The target is an abasic site processing protein, one of a family that acts on DNA that has lost a base.

Target sequence: MCGRLNIIDDPFSQYVSEQLGLEFSTSQKTELFPSEQIDCIVSSTEQKLFTLPLNWGIKPSWSKRLIINAQAESVVTKPTFSDAYAYHRVIVPCSGWYEWKQNELSEKTKYLFSAESHRPLYMAAVGYPQTLQVVTLTTKPTKHYSRYHHRMPLILTPQAAMQWLVPSIDRHDEILNSLVRDELWQVAKVS

Its binding site lies across strands and loops, where nonpolar side chains such as Phe50, Leu52, Pro129 and Leu132 sit near polar ones such as Gln37, Asn55 and His88. We begin with a 94-residue minibinder that meets this surface through helices 3 and 4.

Starting binder: DDAVDEFARLLRNGTFDLEALRRLLERAGVDPESAEAFMHFLLTYIRRFLESGKANDPEERREFIEQVARAFATYIRQARRRGRVNLRDLDADD

Every structure and binding effect here is computed, and none is measured. Each candidate is compared with its parent, the best design so far.

V4A and T74K on the binder: predicted binding goes up. Position 4, in helix 1, has no steady target contact either way. In helix 4, Thr74 only packs against the target's Leu132, while the longer Lys74 also hydrogen-bonds to the target's Asn55 and Thr131 backbone. That reach plausibly explains the gain, though neither mutation is tested alone. Both carry forward.

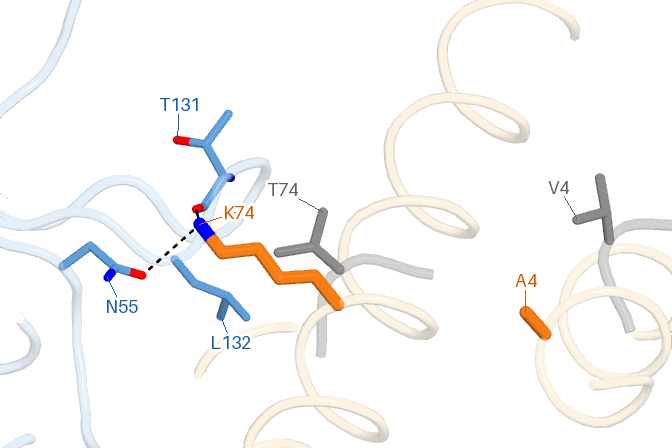
T74K and V4A, with old side chains gray, new ones orange, and the target's Asn55, Thr131 and Leu132 blue. Only one of the repeated predictions is pictured each time, with dashes for its possible hydrogen bonds; the text follows the consensus of the predictions, so the two can differ.

The candidate with E36L and R81Q shows essentially no change in computed affinity. In helix 3, leucine lies against the target's Phe50 as glutamate did, and position 81 makes no lasting contact. The parent stays.

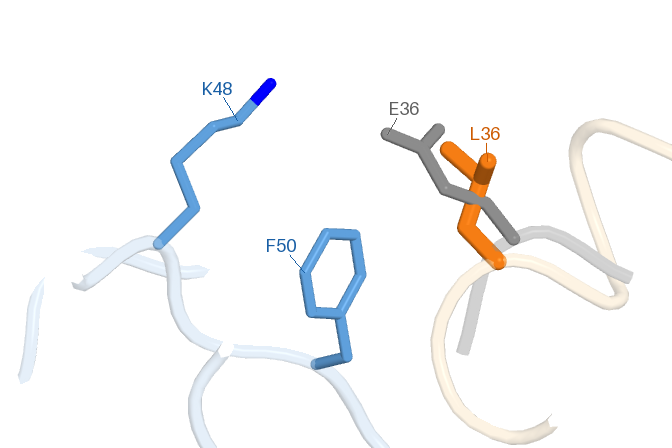
E36L beside the target's Lys48 and Phe50.

With F41Y and Q78L, the binder is expected to bind far less tightly. Phe41, in helix 3, nestles among the target's Val42, Leu52, Leu54 and Gly127 to Pro129. Tyrosine keeps only Val42, Leu52 and Pro129, perhaps because its hydroxyl suits this nonpolar pocket poorly. In helix 4, Leu78 gives up glutamine's hydrogen bonds to the target's Gln37 and Asn55. Either mutation could contribute.

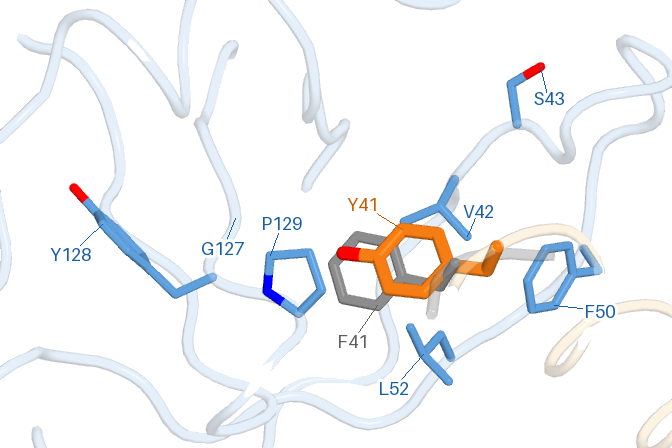
F41Y among target residues including Val42, Leu52 and Pro129.

For this binder, R62D is predicted to be neutral. It reverses a charge, but neither side chain engages the target, so we keep the parent.

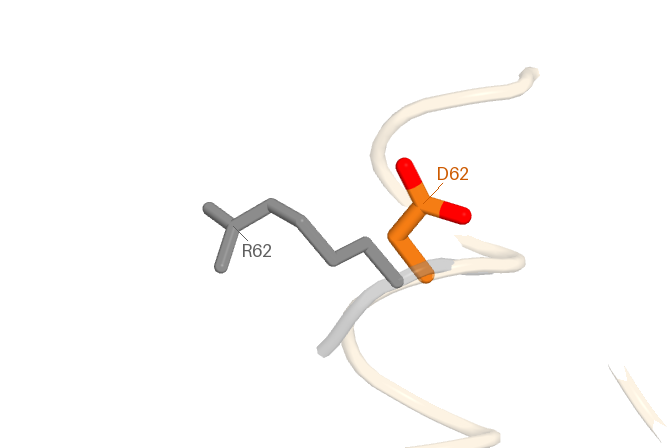
R62D, with no target residue close enough to draw.

When Q78L alone modifies the binder, its modelled affinity falls. Leucine rests against the target's Gln37 but cannot replace the hydrogen bonds to Gln37 and Asn55. The drop is smaller than with F41Y included, suggesting that the tyrosine carries its own cost.

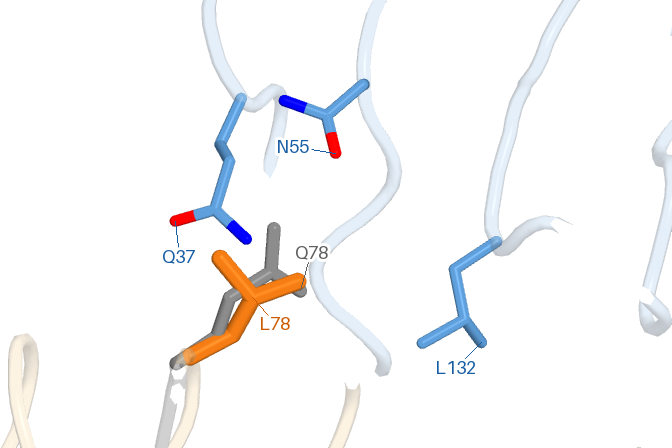
Q78L near the target's Gln37, Asn55 and Leu132.

Should Q78G be adopted, the target is expected to be held more weakly. Glycine loses the same hydrogen bonds and offers no packing in return. It also tends to destabilize helices. Gln78 stays.

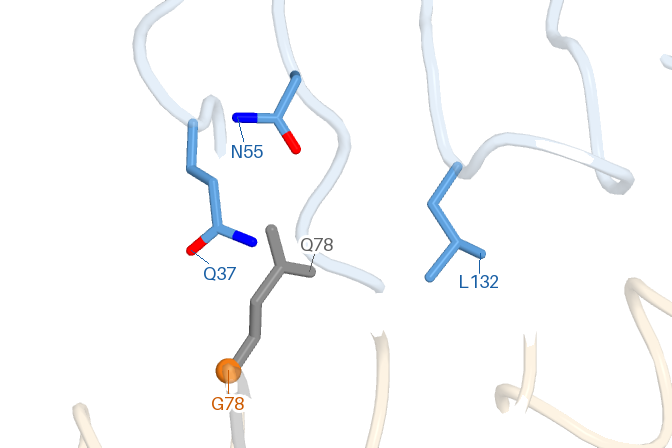
Q78G near the target's Gln37, Asn55 and Leu132.

Y45T on the binder sends predicted binding sharply down. From helix 3, Tyr45 spans the target's His88, Pro129 and Gln130, whereas threonine reaches only Gln130. A large ring seems necessary to bridge these loops.

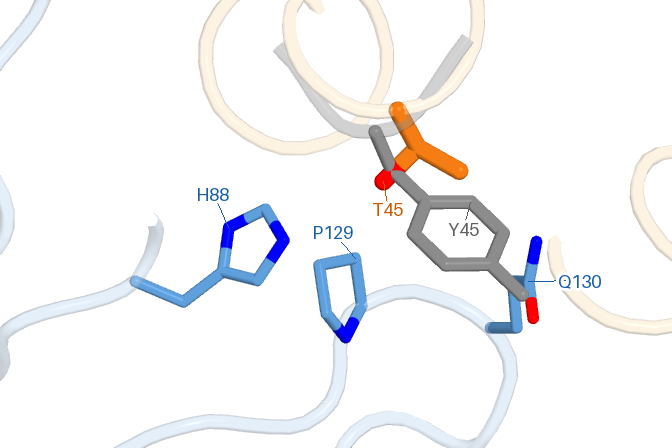
Y45T with the target's His88, Pro129 and Gln130.

The candidate with F38L and R48K, both in helix 3, shows a computed loss in affinity. Phe38 presses against the target's Leu132, while leucine only grazes Leu132 and Leu52. Lys48 keeps arginine's contact with the target's Tyr87 and forms a salt bridge to Asp83. Looser packing at 38 may outweigh that bridge, but the effects are not separated.

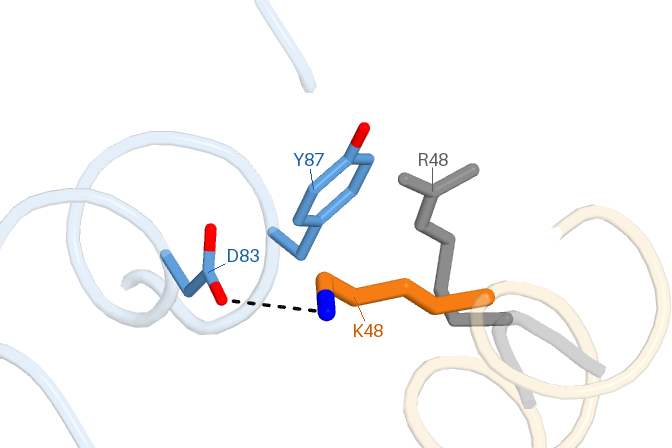
R48K beside the target's Asp83 and Tyr87.

With F16P and Q78I, the binder is expected to bind more tightly. Position 16 lies in a loop and has no steady target contact before or after. Ile78 trades glutamine's hydrogen bonds for packing on the target's Gln37 and Pro53, the latter a contact that leucine did not make. Isoleucine's branching may fit better, or proline may stiffen the loop; we cannot assign the credit. This candidate becomes the parent.

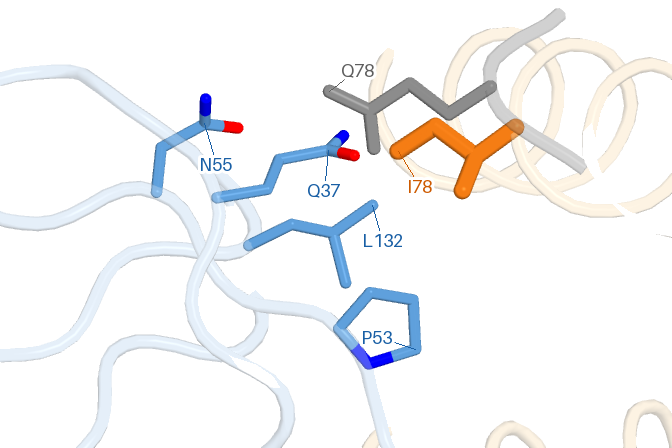
Q78I among the target's Gln37, Pro53, Asn55 and Leu132.

For this binder, I78Y is predicted to hinder binding severely. Tyrosine still touches the target's Gln37 and Pro53, but the binder's Arg82 loses its contact with Pro53. The ring may be too bulky for this spot, and Ile78 remains.

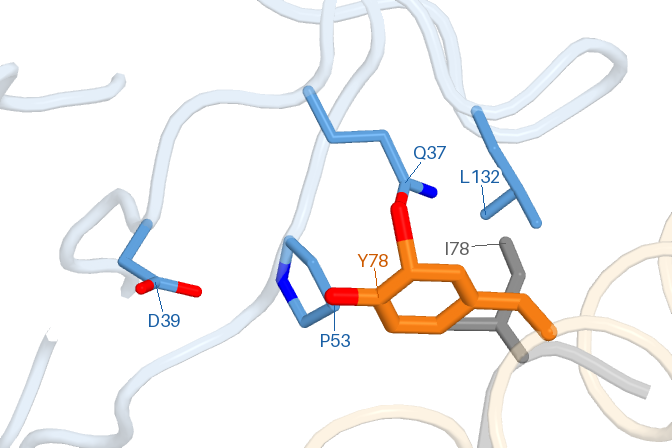
I78Y among the target's Gln37, Asp39, Pro53 and Leu132.

When K74M and Y75L modify helix 4, modelled affinity falls steeply. Methionine packs against the target's Thr131 and Leu132 but cannot supply lysine's hydrogen bonds. Leu75 keeps the target's Leu132 and loses Leu52 and Pro53, which tyrosine also covered. Both losses could matter.

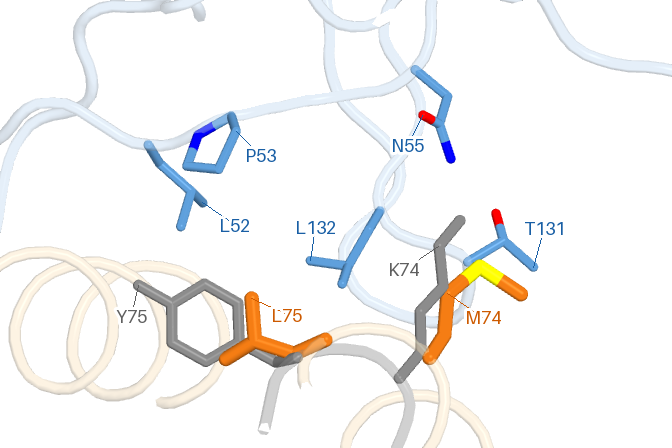
K74M and Y75L with the target's Leu52, Pro53, Asn55, Thr131 and Leu132.

Should M39A be adopted, the target is expected to be held more tightly. Neither residue at this helix 3 position has a steady target contact. Elsewhere, the binder's Glu36 gains a salt bridge to the target's Lys48, while its Arg48 loses a hydrogen bond to the target's His88. The contacts do not clearly explain the gain. Ala39 joins the parent.

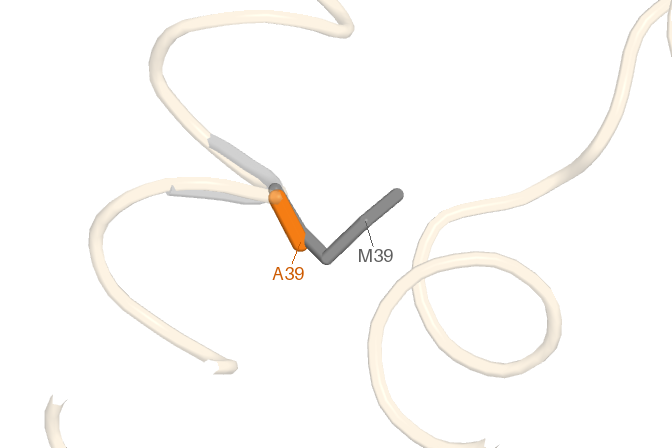
M39A, with no target residue near enough to show.

A37F and F41L on the binder: predicted binding drops sharply. In the parent, Ala37 sits against the target's Phe50 and Phe41 fills the nonpolar pocket. This candidate cannot be placed reliably on the target, so its new contacts are unknown.

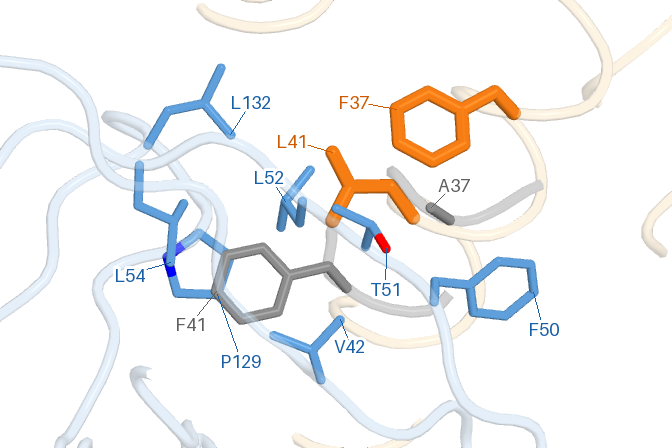
A37F and F41L with target residues including Phe50, Leu52 and Pro129.

The candidate with F41L alone shows a large computed loss in affinity. Leucine retains the target's Leu52 and Pro129 but loses Val42, Leu54, Gly127 and Tyr128. Being nonpolar is apparently not enough, and the pocket seems to need phenylalanine's size and shape. Since this mutation is so costly by itself, the effect of A37F stays unresolved.

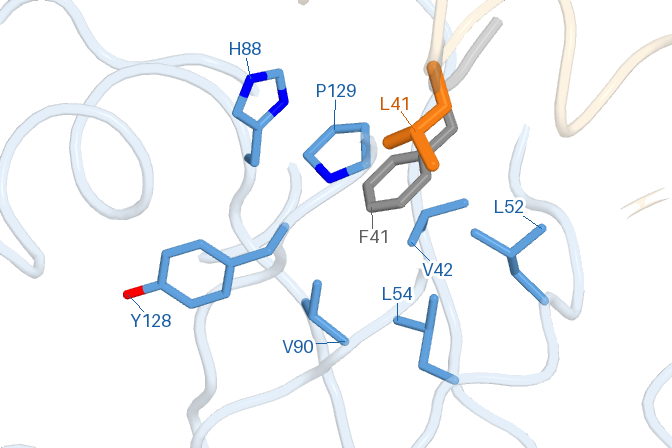
F41L among target residues including Val42, Leu52, Leu54 and Pro129.

With N13A, the binder is expected to bind about as tightly as before. Neither side chain reaches the target from helix 1, and the parent is unchanged.

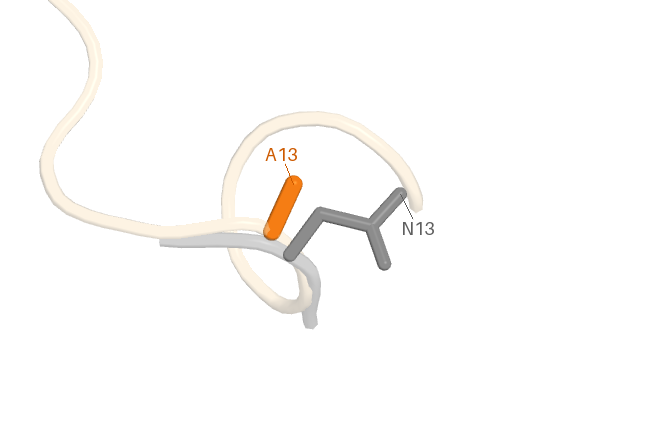
N13A, with no target residue within drawing range.

For this binder, Y45H with Y75W is predicted to hinder binding greatly. His45 keeps the target's Pro129 and Gln130 but, like threonine earlier, misses His88. Trp75 touches the same target residues as tyrosine, although the binder's Ile78 slips off the target's Pro53. Short reach at 45, crowding at 75, or both may be responsible.

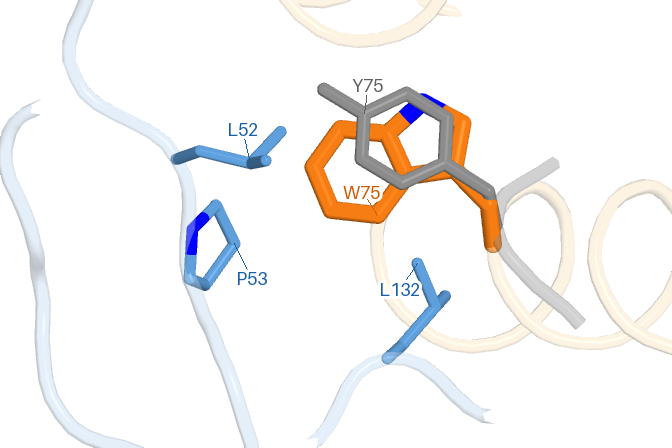
Y75W against the target's Leu52, Pro53 and Leu132.

When E19P and H40N modify the binder, its modelled affinity holds about steady. Position 19, in helix 2, makes no lasting target contact. In helix 3, Asn40 meets the target's Ser44 and Phe50 just as histidine did, so a ring seems optional there. We keep the parent.

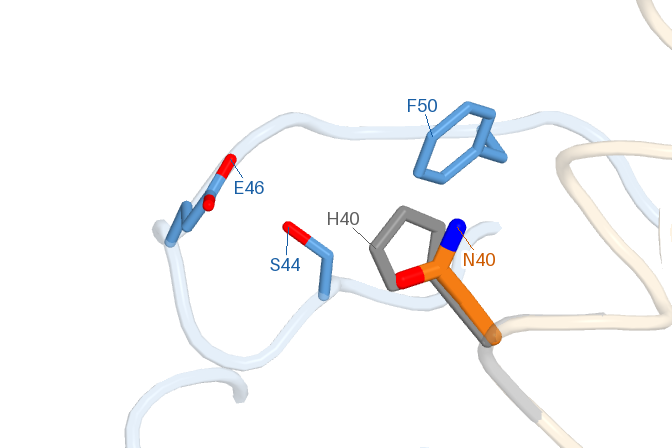
H40N beside the target's Ser44, Glu46 and Phe50.

Should L18V and A55D be adopted, the target is expected to be held about equally tightly. These positions, in helix 2 and a loop, stay out of steady contact with the target, and neither mutation is kept.

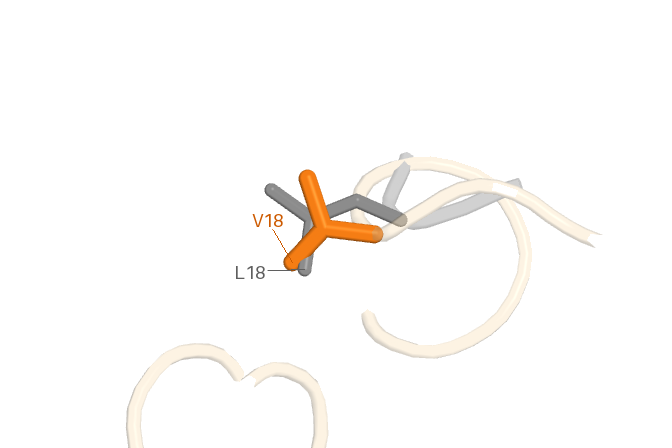
L18V, with no target residue close enough to appear.

The best design overall therefore carries V4A, F16P, M39A, T74K and Q78I. Its predicted binding is far better than that of the start, and its interface is modelled with confidence.

Final binder: DDAADEFARLLRNGTPDLEALRRLLERAGVDPESAEAFAHFLLTYIRRFLESGKANDPEERREFIEQVARAFAKYIRIARRRGRVNLRDLDADD

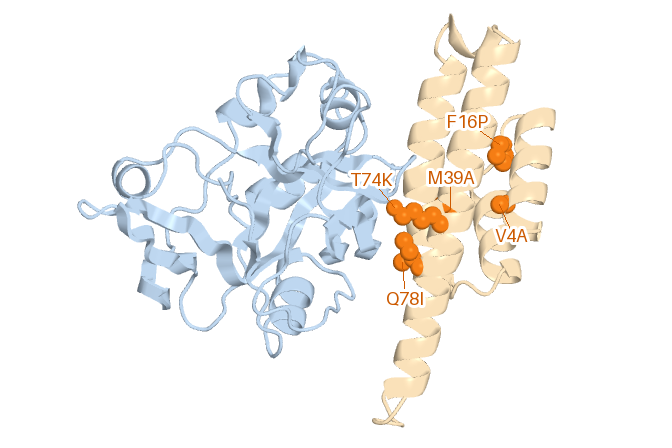
The final complex, with the target pale blue, the binder pale orange, and side chains that differ from the start as orange spheres.

What does this target want? The predictions favor two aromatic anchors on the binder's helix 3: Phe41 in the pocket around the target's Val42, Leu52 and Leu54, and Tyr45 across the target's His88, Pro129 and Gln130. Smaller side chains do poorly at both, and an added hydroxyl at 41 appears unwelcome.

On helix 4, they favor Lys74 donating hydrogen bonds to the target's Asn55 and Thr131, Tyr75 covering the target's Leu52, Pro53 and Leu132, and a compact Ile78 against the target's Gln37 and Pro53. These preferences, like that for Phe38, rest on paired mutations and are less certain. At 78, leucine, glycine and tyrosine are best avoided.

Around the edge, the binder's Glu36, Arg48 and Arg82 form modelled salt bridges with the target's Lys48, Asp83 and Asp39, respectively, although positions 36 and 40 appear tolerant of change. Most mutations away from the interface make little predicted difference, but the preference for Ala39 shows that a residue can matter without touching the target.